Student: The target is a Cu-Zn superoxide dismutase from Mucoromycota, and the binder is a 63-residue minibinder.

Target: MTIEAICVLRDNKSNIQGKITFTQESEDAAVNVSAHLTGLAPGKHGFHIHEYGDNSNGCLSAGAHYNPHKKTHGCPTSLDRHVGDLGNIVADAEGVATLHHKDEHNLLKLIGPYSVIGRTIVVHKDEDDLGTGANEDSLKTGNAGDRLACGVIGISNPAK

Starting design: QTEEEKLIEIVYESFEGSVEEYRNEAGLSPKEFEYILKQLKKEMEERISAIREHFEEKEKNKN

Computed backbone of the complex, before any changes:
Amino acid sequence: MTIEAICVLRDNKSNIQGKITFTQESEDAAVNVSAHLTGLAPGKHGFHIHEYGDNSNGCLSAGAHYNPHKKTHGCPTSLDRHVGDLGNIVADAEGVATLHHKDEHNLLKLIGPYSVIGRTIVVHKDEDDLGTGANEDSLKTGNAGDRLACGVIGISNPAK
Amino acid sequence: QTEEEKLIEIVYESFEGSVEEYRNEAGLSPKEFEYILKQLKKEMEERISAIREHFEEKEKNKN
Repeated sequence: MTIEAICVLRDNKSNIQGKITFTQESEDAAVNVSAHLTGLAPGKHGFHIHEYGDNSNGCLSAGAHYNPHKKTHGCPTSLDRHVGDLGNIVADAEGVATLHHKDEHNLLKLIGPYSVIGRTIVVHKDEDDLGTGANEDSLKTGNAGDRLACGVIGISNPAK
Repeated sequence: QTEEEKLIEIVYESFEGSVEEYRNEAGLSPKEFEYILKQLKKEMEERISAIREHFEEKEKNKN
């Protein structure tokens, strides 16, 4: 049974807009993540799932990276990373960024207690150093800096 | 304890936790666990090497 989730980013102040989709063919299958964003400065931007779908204080109330297994921050292909560690999305000269990620180690879930549904995607101002920055903030946030835009991950409407 | 040593310890502790978590994962065969352990060791060594290279470069750039 296929499960789909969606996050819509819409931020009038930064003009960052976009859509992130998550698909999972079955509970045991790897989650595929597809993202298309506009309005980003050219270059790499940290791109993460944060723990809470609470945007009552903008993106700050989303909390830290979703890290249910208490790991350090790493790159998206690492076996030892936050579940929310999706690395960088890269914007071109026109501010358009796309990402396609197959979560081959099956850390992302759309079903069960570790599901990412109801949590928050955040796109950051700065590049995620993927845990290699040799300071404590690298092991927590990747030194990705300010939160530019965010949105809650919801269940997709199959009839849309 | 130097800043470098502190960071290496944090990385090591995180990876030790990952090893224990996969050791206890249901449905994982001994051969599958051996493969995961090898991959975790490789990743940990790469992370530690990057930290050491950073502090080695930082020392060269003093003065």

Where does it sit?

Tutor: Its two helices lie against target loops that include K71, T72, L79 and D80, and a helical stretch carrying E136 and L139. All structures and binding effects here come from a prediction model, not from laboratory measurement.

Student: What does E56Y do? The binder's E56, in helix 2, has no stable contact with the target.

Tutor: The modelled interface is essentially unchanged. Tyrosine finds no steady partner either, so the starting design remains the current lead.

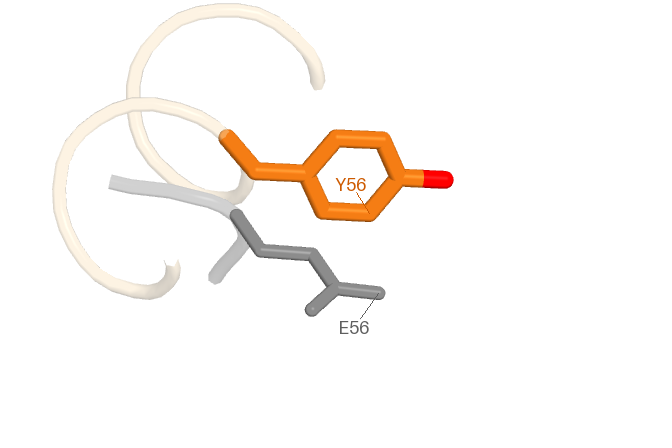
E56Y, with no target residue near enough to draw; close-ups show old side chains in gray, new ones in orange and target residues in blue. Throughout, dashed lines are the polar contacts of just the one model drawn; the text follows the consensus of the predictions, so the two can differ.

Student: And E43H? This helix 2 glutamate rests against the target's S78 and hydrogen bonds to it and to the L79 backbone.

Tutor: The modelled interface deteriorates. No reliable placement emerges, but histidine may lack the reach and flexibility to meet that loop.

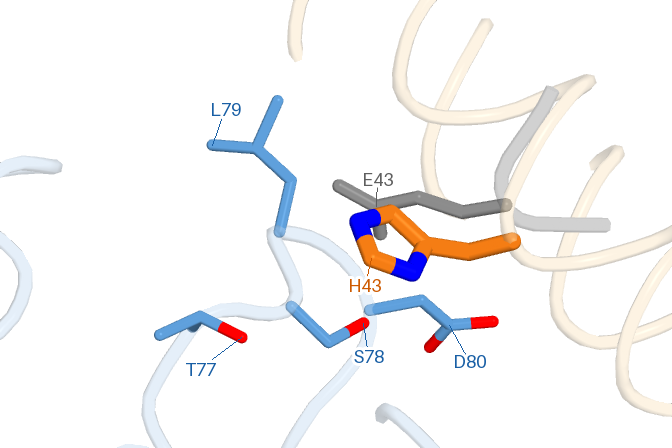
E43H beside the target's S78, L79 and D80.

Student: In helix 1, I10 leans on the target's L139. What about I10G?

Tutor: The modelled interface deteriorates sharply, leaving the binder's position uncertain. Glycine offers no side chain to cover L139 and may also loosen the helix.

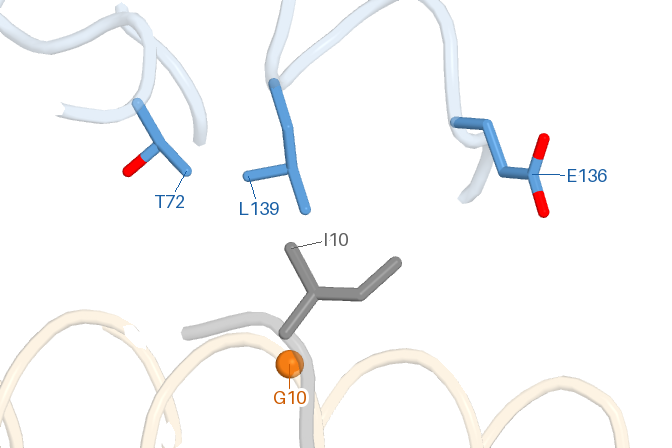
I10G with the target's T72, E136 and L139.

Student: Further along helix 1, E21 forms a salt bridge with the target's K71. How does E21Q fare?

Tutor: The modelled interface improves greatly, making this the current lead. Q21 hydrogen bonds to K71 and lies against H69. The binder's S14 gains contact with K71 and its Y22 with L79, although V11 leaves L139 and E43 loses its bond to S78. An exposed salt bridge can be worth little, and a neutral amide may let the helix settle closer.

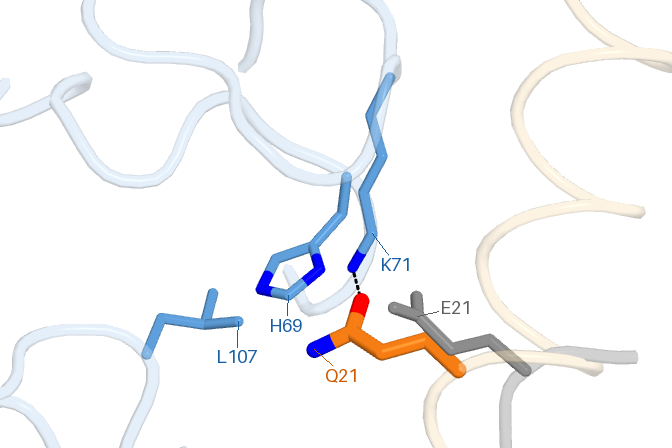
E21Q near the target's H69, K71 and L107.

Student: What if I10, with its L139 contact, is changed by I10M?

Tutor: The modelled interface improves, and the current lead now carries E21Q+I10M. Methionine touches the target's E136 and K140 as well as L139, probably because its longer, flexible chain can spread along that helix.

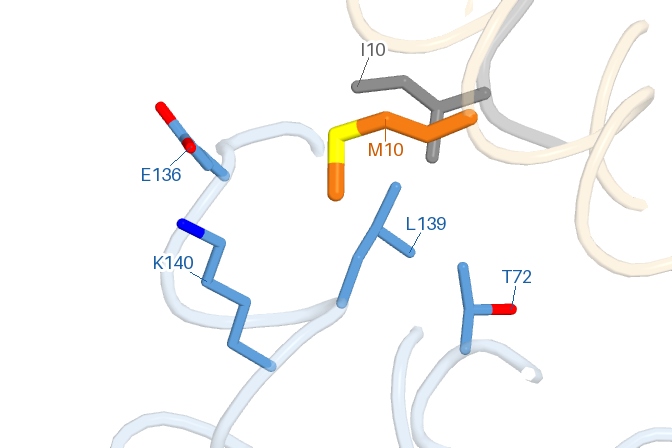
I10M facing the target's E136, L139 and K140.

Student: R47, in helix 2, hydrogen bonds to the target's T72 and H73 backbone and touches L139. Does R47K matter?

Tutor: There is little change in the modelled interface. Lysine keeps those contacts, suggesting that either long, positive donor serves. The current lead keeps arginine.

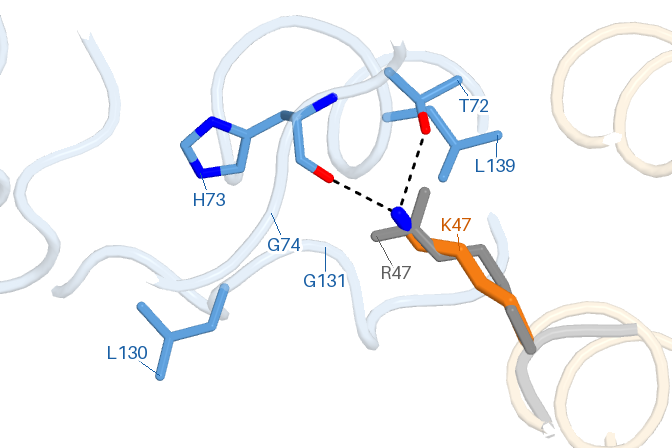
R47K with the target's T72, H73 and L139.

Student: S18, in helix 1, nestles against the target's K71 and hydrogen bonds to K71 and D80. What happens with S18N?

Tutor: The modelled interface deteriorates badly. Asparagine keeps those partners, and the binder's R47 gains a salt bridge with D80. However, Y22 loses its bond to the L79 backbone and the binder's E25 its salt bridge with K109. The extra bulk may shift the end of the helix.

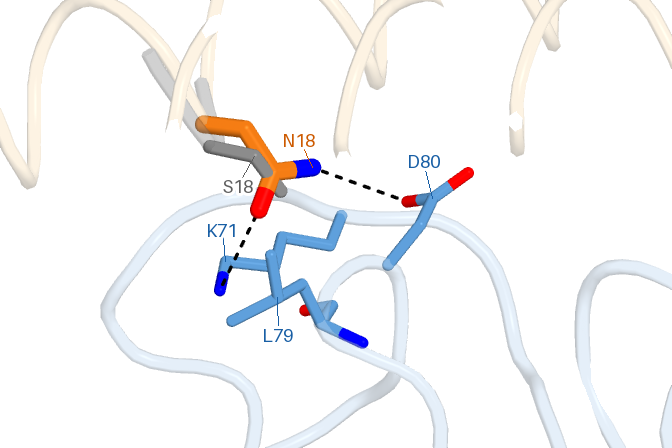
S18N near the target's K71, L79 and D80.

Student: How about M10N, where methionine spans the target's E136, L139 and K140?

Tutor: Here the modelled interface deteriorates. Asparagine only grazes T72 and L139, and the binder's K6 and L7 lose their contacts with E136. It seems too short and polar to cover this patch.

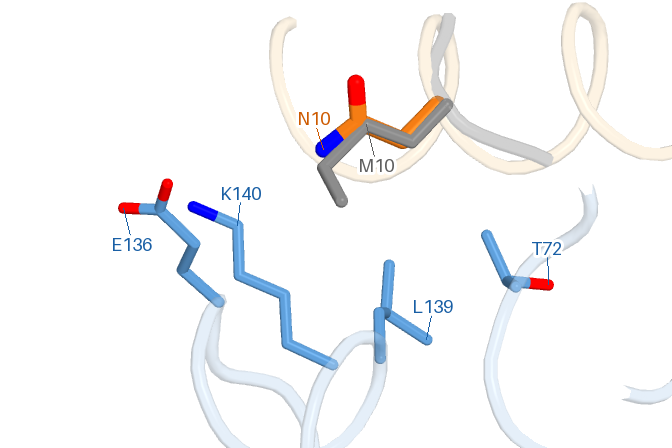
M10N with the target's T72, E136, L139 and K140.

Student: And S18K, replacing the serine that bonds to the target's K71 and D80?

Tutor: A large deterioration of the modelled interface follows, with no dependable arrangement to inspect. Like asparagine, lysine is probably too big, and it would bring positive charge beside K71.

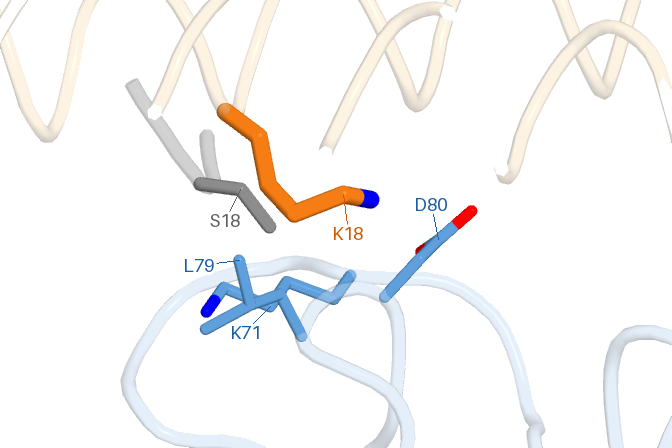
S18K beside the target's K71, L79 and D80.

Student: S14, in helix 1, fits against the target's K71 and T72, hydrogen bonding to D80 and to T72's side chain and backbone. What does S14V give?

Tutor: The modelled interface deteriorates severely, and the binder cannot be placed with confidence. Valine has no hydroxyl for those bonds, and its branching may crowd the loop.

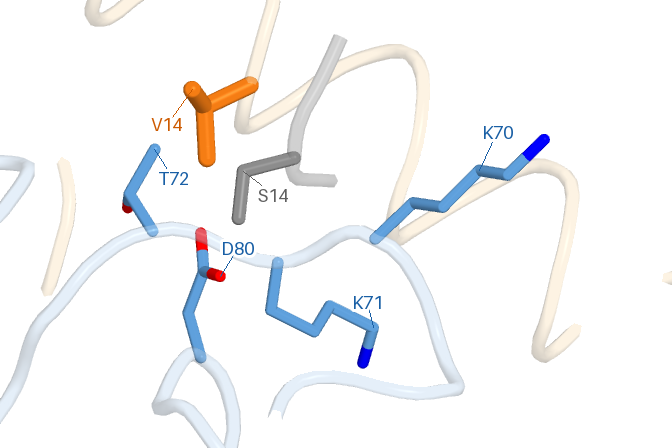
S14V with the target's K71, T72 and D80.

Student: Y22, in helix 1, rests on the target's L79 and hydrogen bonds to its backbone. What about Y22F?

Tutor: The modelled interface holds about level, and tyrosine stays. Phenylalanine gives up the bond but touches both L79 and L107, so the ring seems to matter more than the hydroxyl.

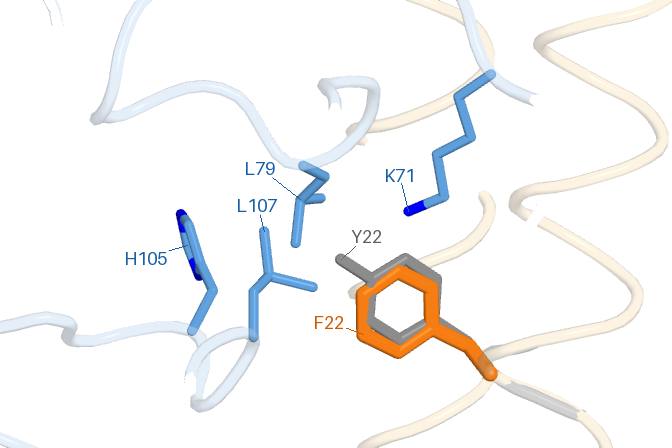
Y22F near the target's L79 and L107.

Student: How does S14D go, given serine's bonds to the target's T72 and D80?

Tutor: It makes the modelled interface deteriorate steeply. Aspartate still bonds to T72 but puts negative charge beside D80, a likely repulsion. Some contacts appear elsewhere, while others vanish, including the binder's M10 with K140 and S18 with K71.

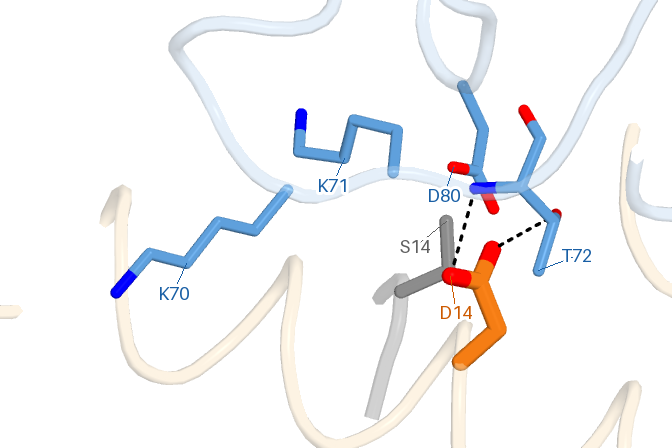
S14D beside the target's K71, T72 and D80.

Student: And S14A, at that same serine between the target's T72 and D80?

Tutor: The modelled interface deteriorates, though less than with valine or aspartate. Alanine still fits against K71 and T72 but loses serine's hydrogen bonds. R47 gains a salt bridge with D80, while S18 loses its bond there and Y22 leaves L79. Small size apparently helps, but cannot replace the hydroxyl.

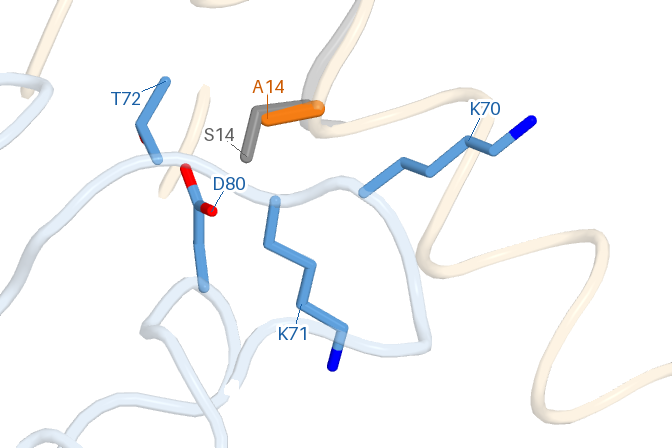
S14A with the target's K71, T72 and D80.

Student: G17, in helix 1, only brushes the target's H69 and K71. What comes of G17N?

Tutor: The modelled interface improves, so G17N joins the current lead. Asparagine lies against the target's K70 and hydrogen bonds to its backbone, while Y22 gains contact with L107. The amide appears to bridge a gap that glycine leaves open.

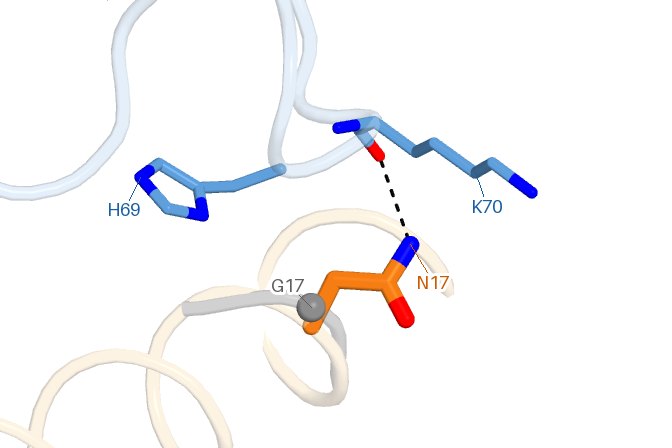
G17N near the target's H69 and K70.

Student: F15, also in helix 1, now makes only slight contact with the target's D80. What about F15W?

Tutor: The modelled interface barely moves, and F15 is retained. W15 bonds to D80 through its own backbone and S18 gains packing there, but R47 loses a bond to the target's G131 backbone. The larger ring brings no evident benefit.

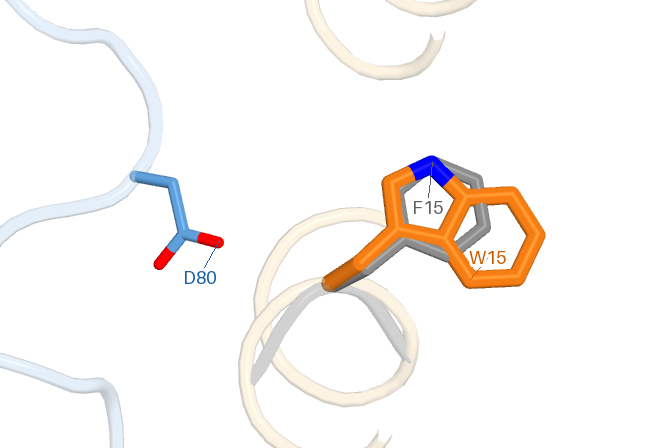
F15W beside the target's D80.

Student: What does M10E do in place of the methionine on the target's E136, L139 and K140?

Tutor: It leaves the modelled interface much the same, so methionine stays. Glutamate still touches L139, but sits near the like charge of E136, and K6 loses its salt bridge there. The contacts don't fully explain this tolerance; perhaps glutamate's longer chain covers L139 where asparagine's cannot.

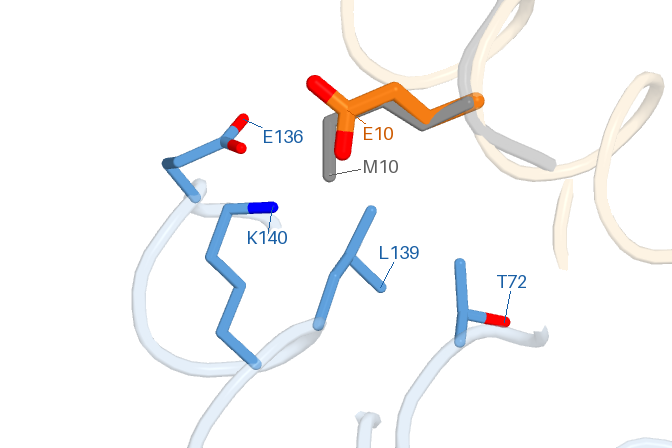
M10E facing the target's E136, L139 and K140.

Student: Q21 lies against the target's H69 and K71 and hydrogen bonds to K71. How does Q21R compare?

Tutor: With arginine, the modelled interface deteriorates. It keeps the packing and bonds to H69 and the N106 backbone, but loses the K71 bond and approaches the positive K109. Y22 also leaves L107. Repulsion and bulk plausibly outweigh the new bonds.

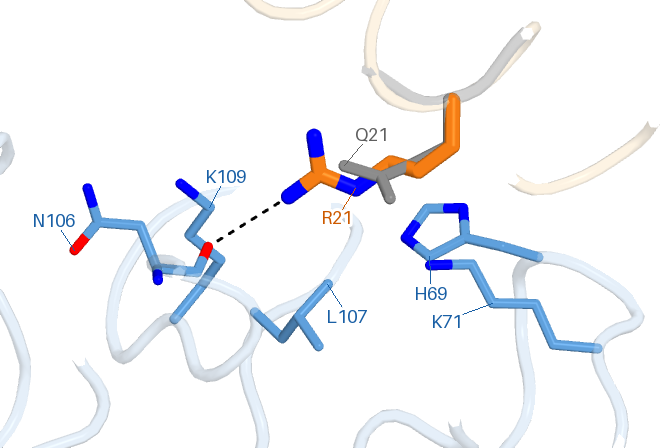
Q21R among the target's H69, K71, N106 and K109.

Student: With N17 present, Y22 touches the target's L107 as well as L79, and still bonds to the L79 backbone. What does Y22F do now?

Tutor: Again the modelled interface is about unchanged, and tyrosine is kept. Phenylalanine covers both leucines without the bond, which suggests the hydroxyl is dispensable here too.

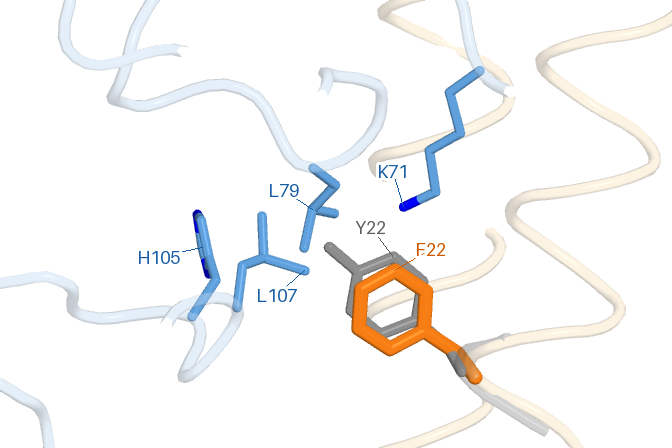
Y22F with the target's K71, L79 and L107.

Student: Which design comes out best overall?

Tutor: The one carrying I10M+G17N+E21Q. Its modelled interface improves greatly over the start and is predicted with confidence.

Final design: QTEEEKLIEMVYESFENSVEQYRNEAGLSPKEFEYILKQLKKEMEERISAIREHFEEKEKNKN

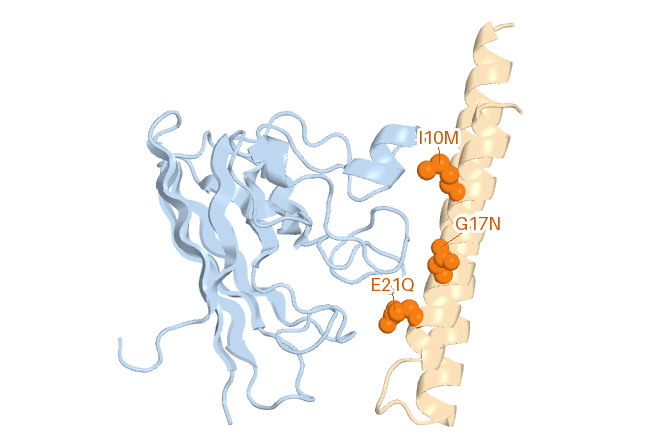
The final complex, with the target in pale blue, the binder in pale orange and side chains that differ from the start as orange spheres.

Student: So what does this target want from a binder?

Tutor: The predictions favor serines at binder positions 14 and 18, small enough to fit against the target's K71 while hydrogen bonding to D80 and, from 14, to T72. Around them, they favor asparagine at 17 for the K70 backbone and neutral glutamine at 21 for H69 and K71. Position 10 does best with a side chain long enough to cover L139, such as methionine, and 22 accepts tyrosine or phenylalanine over L79 and L107. In helix 2, they favor glutamate over histidine at 43, with arginine or lysine at 47.

They disfavor larger side chains at 14 and 18, losing the hydroxyl at 14 or putting an acid there beside D80, glycine or asparagine at 10, and either charge at 21.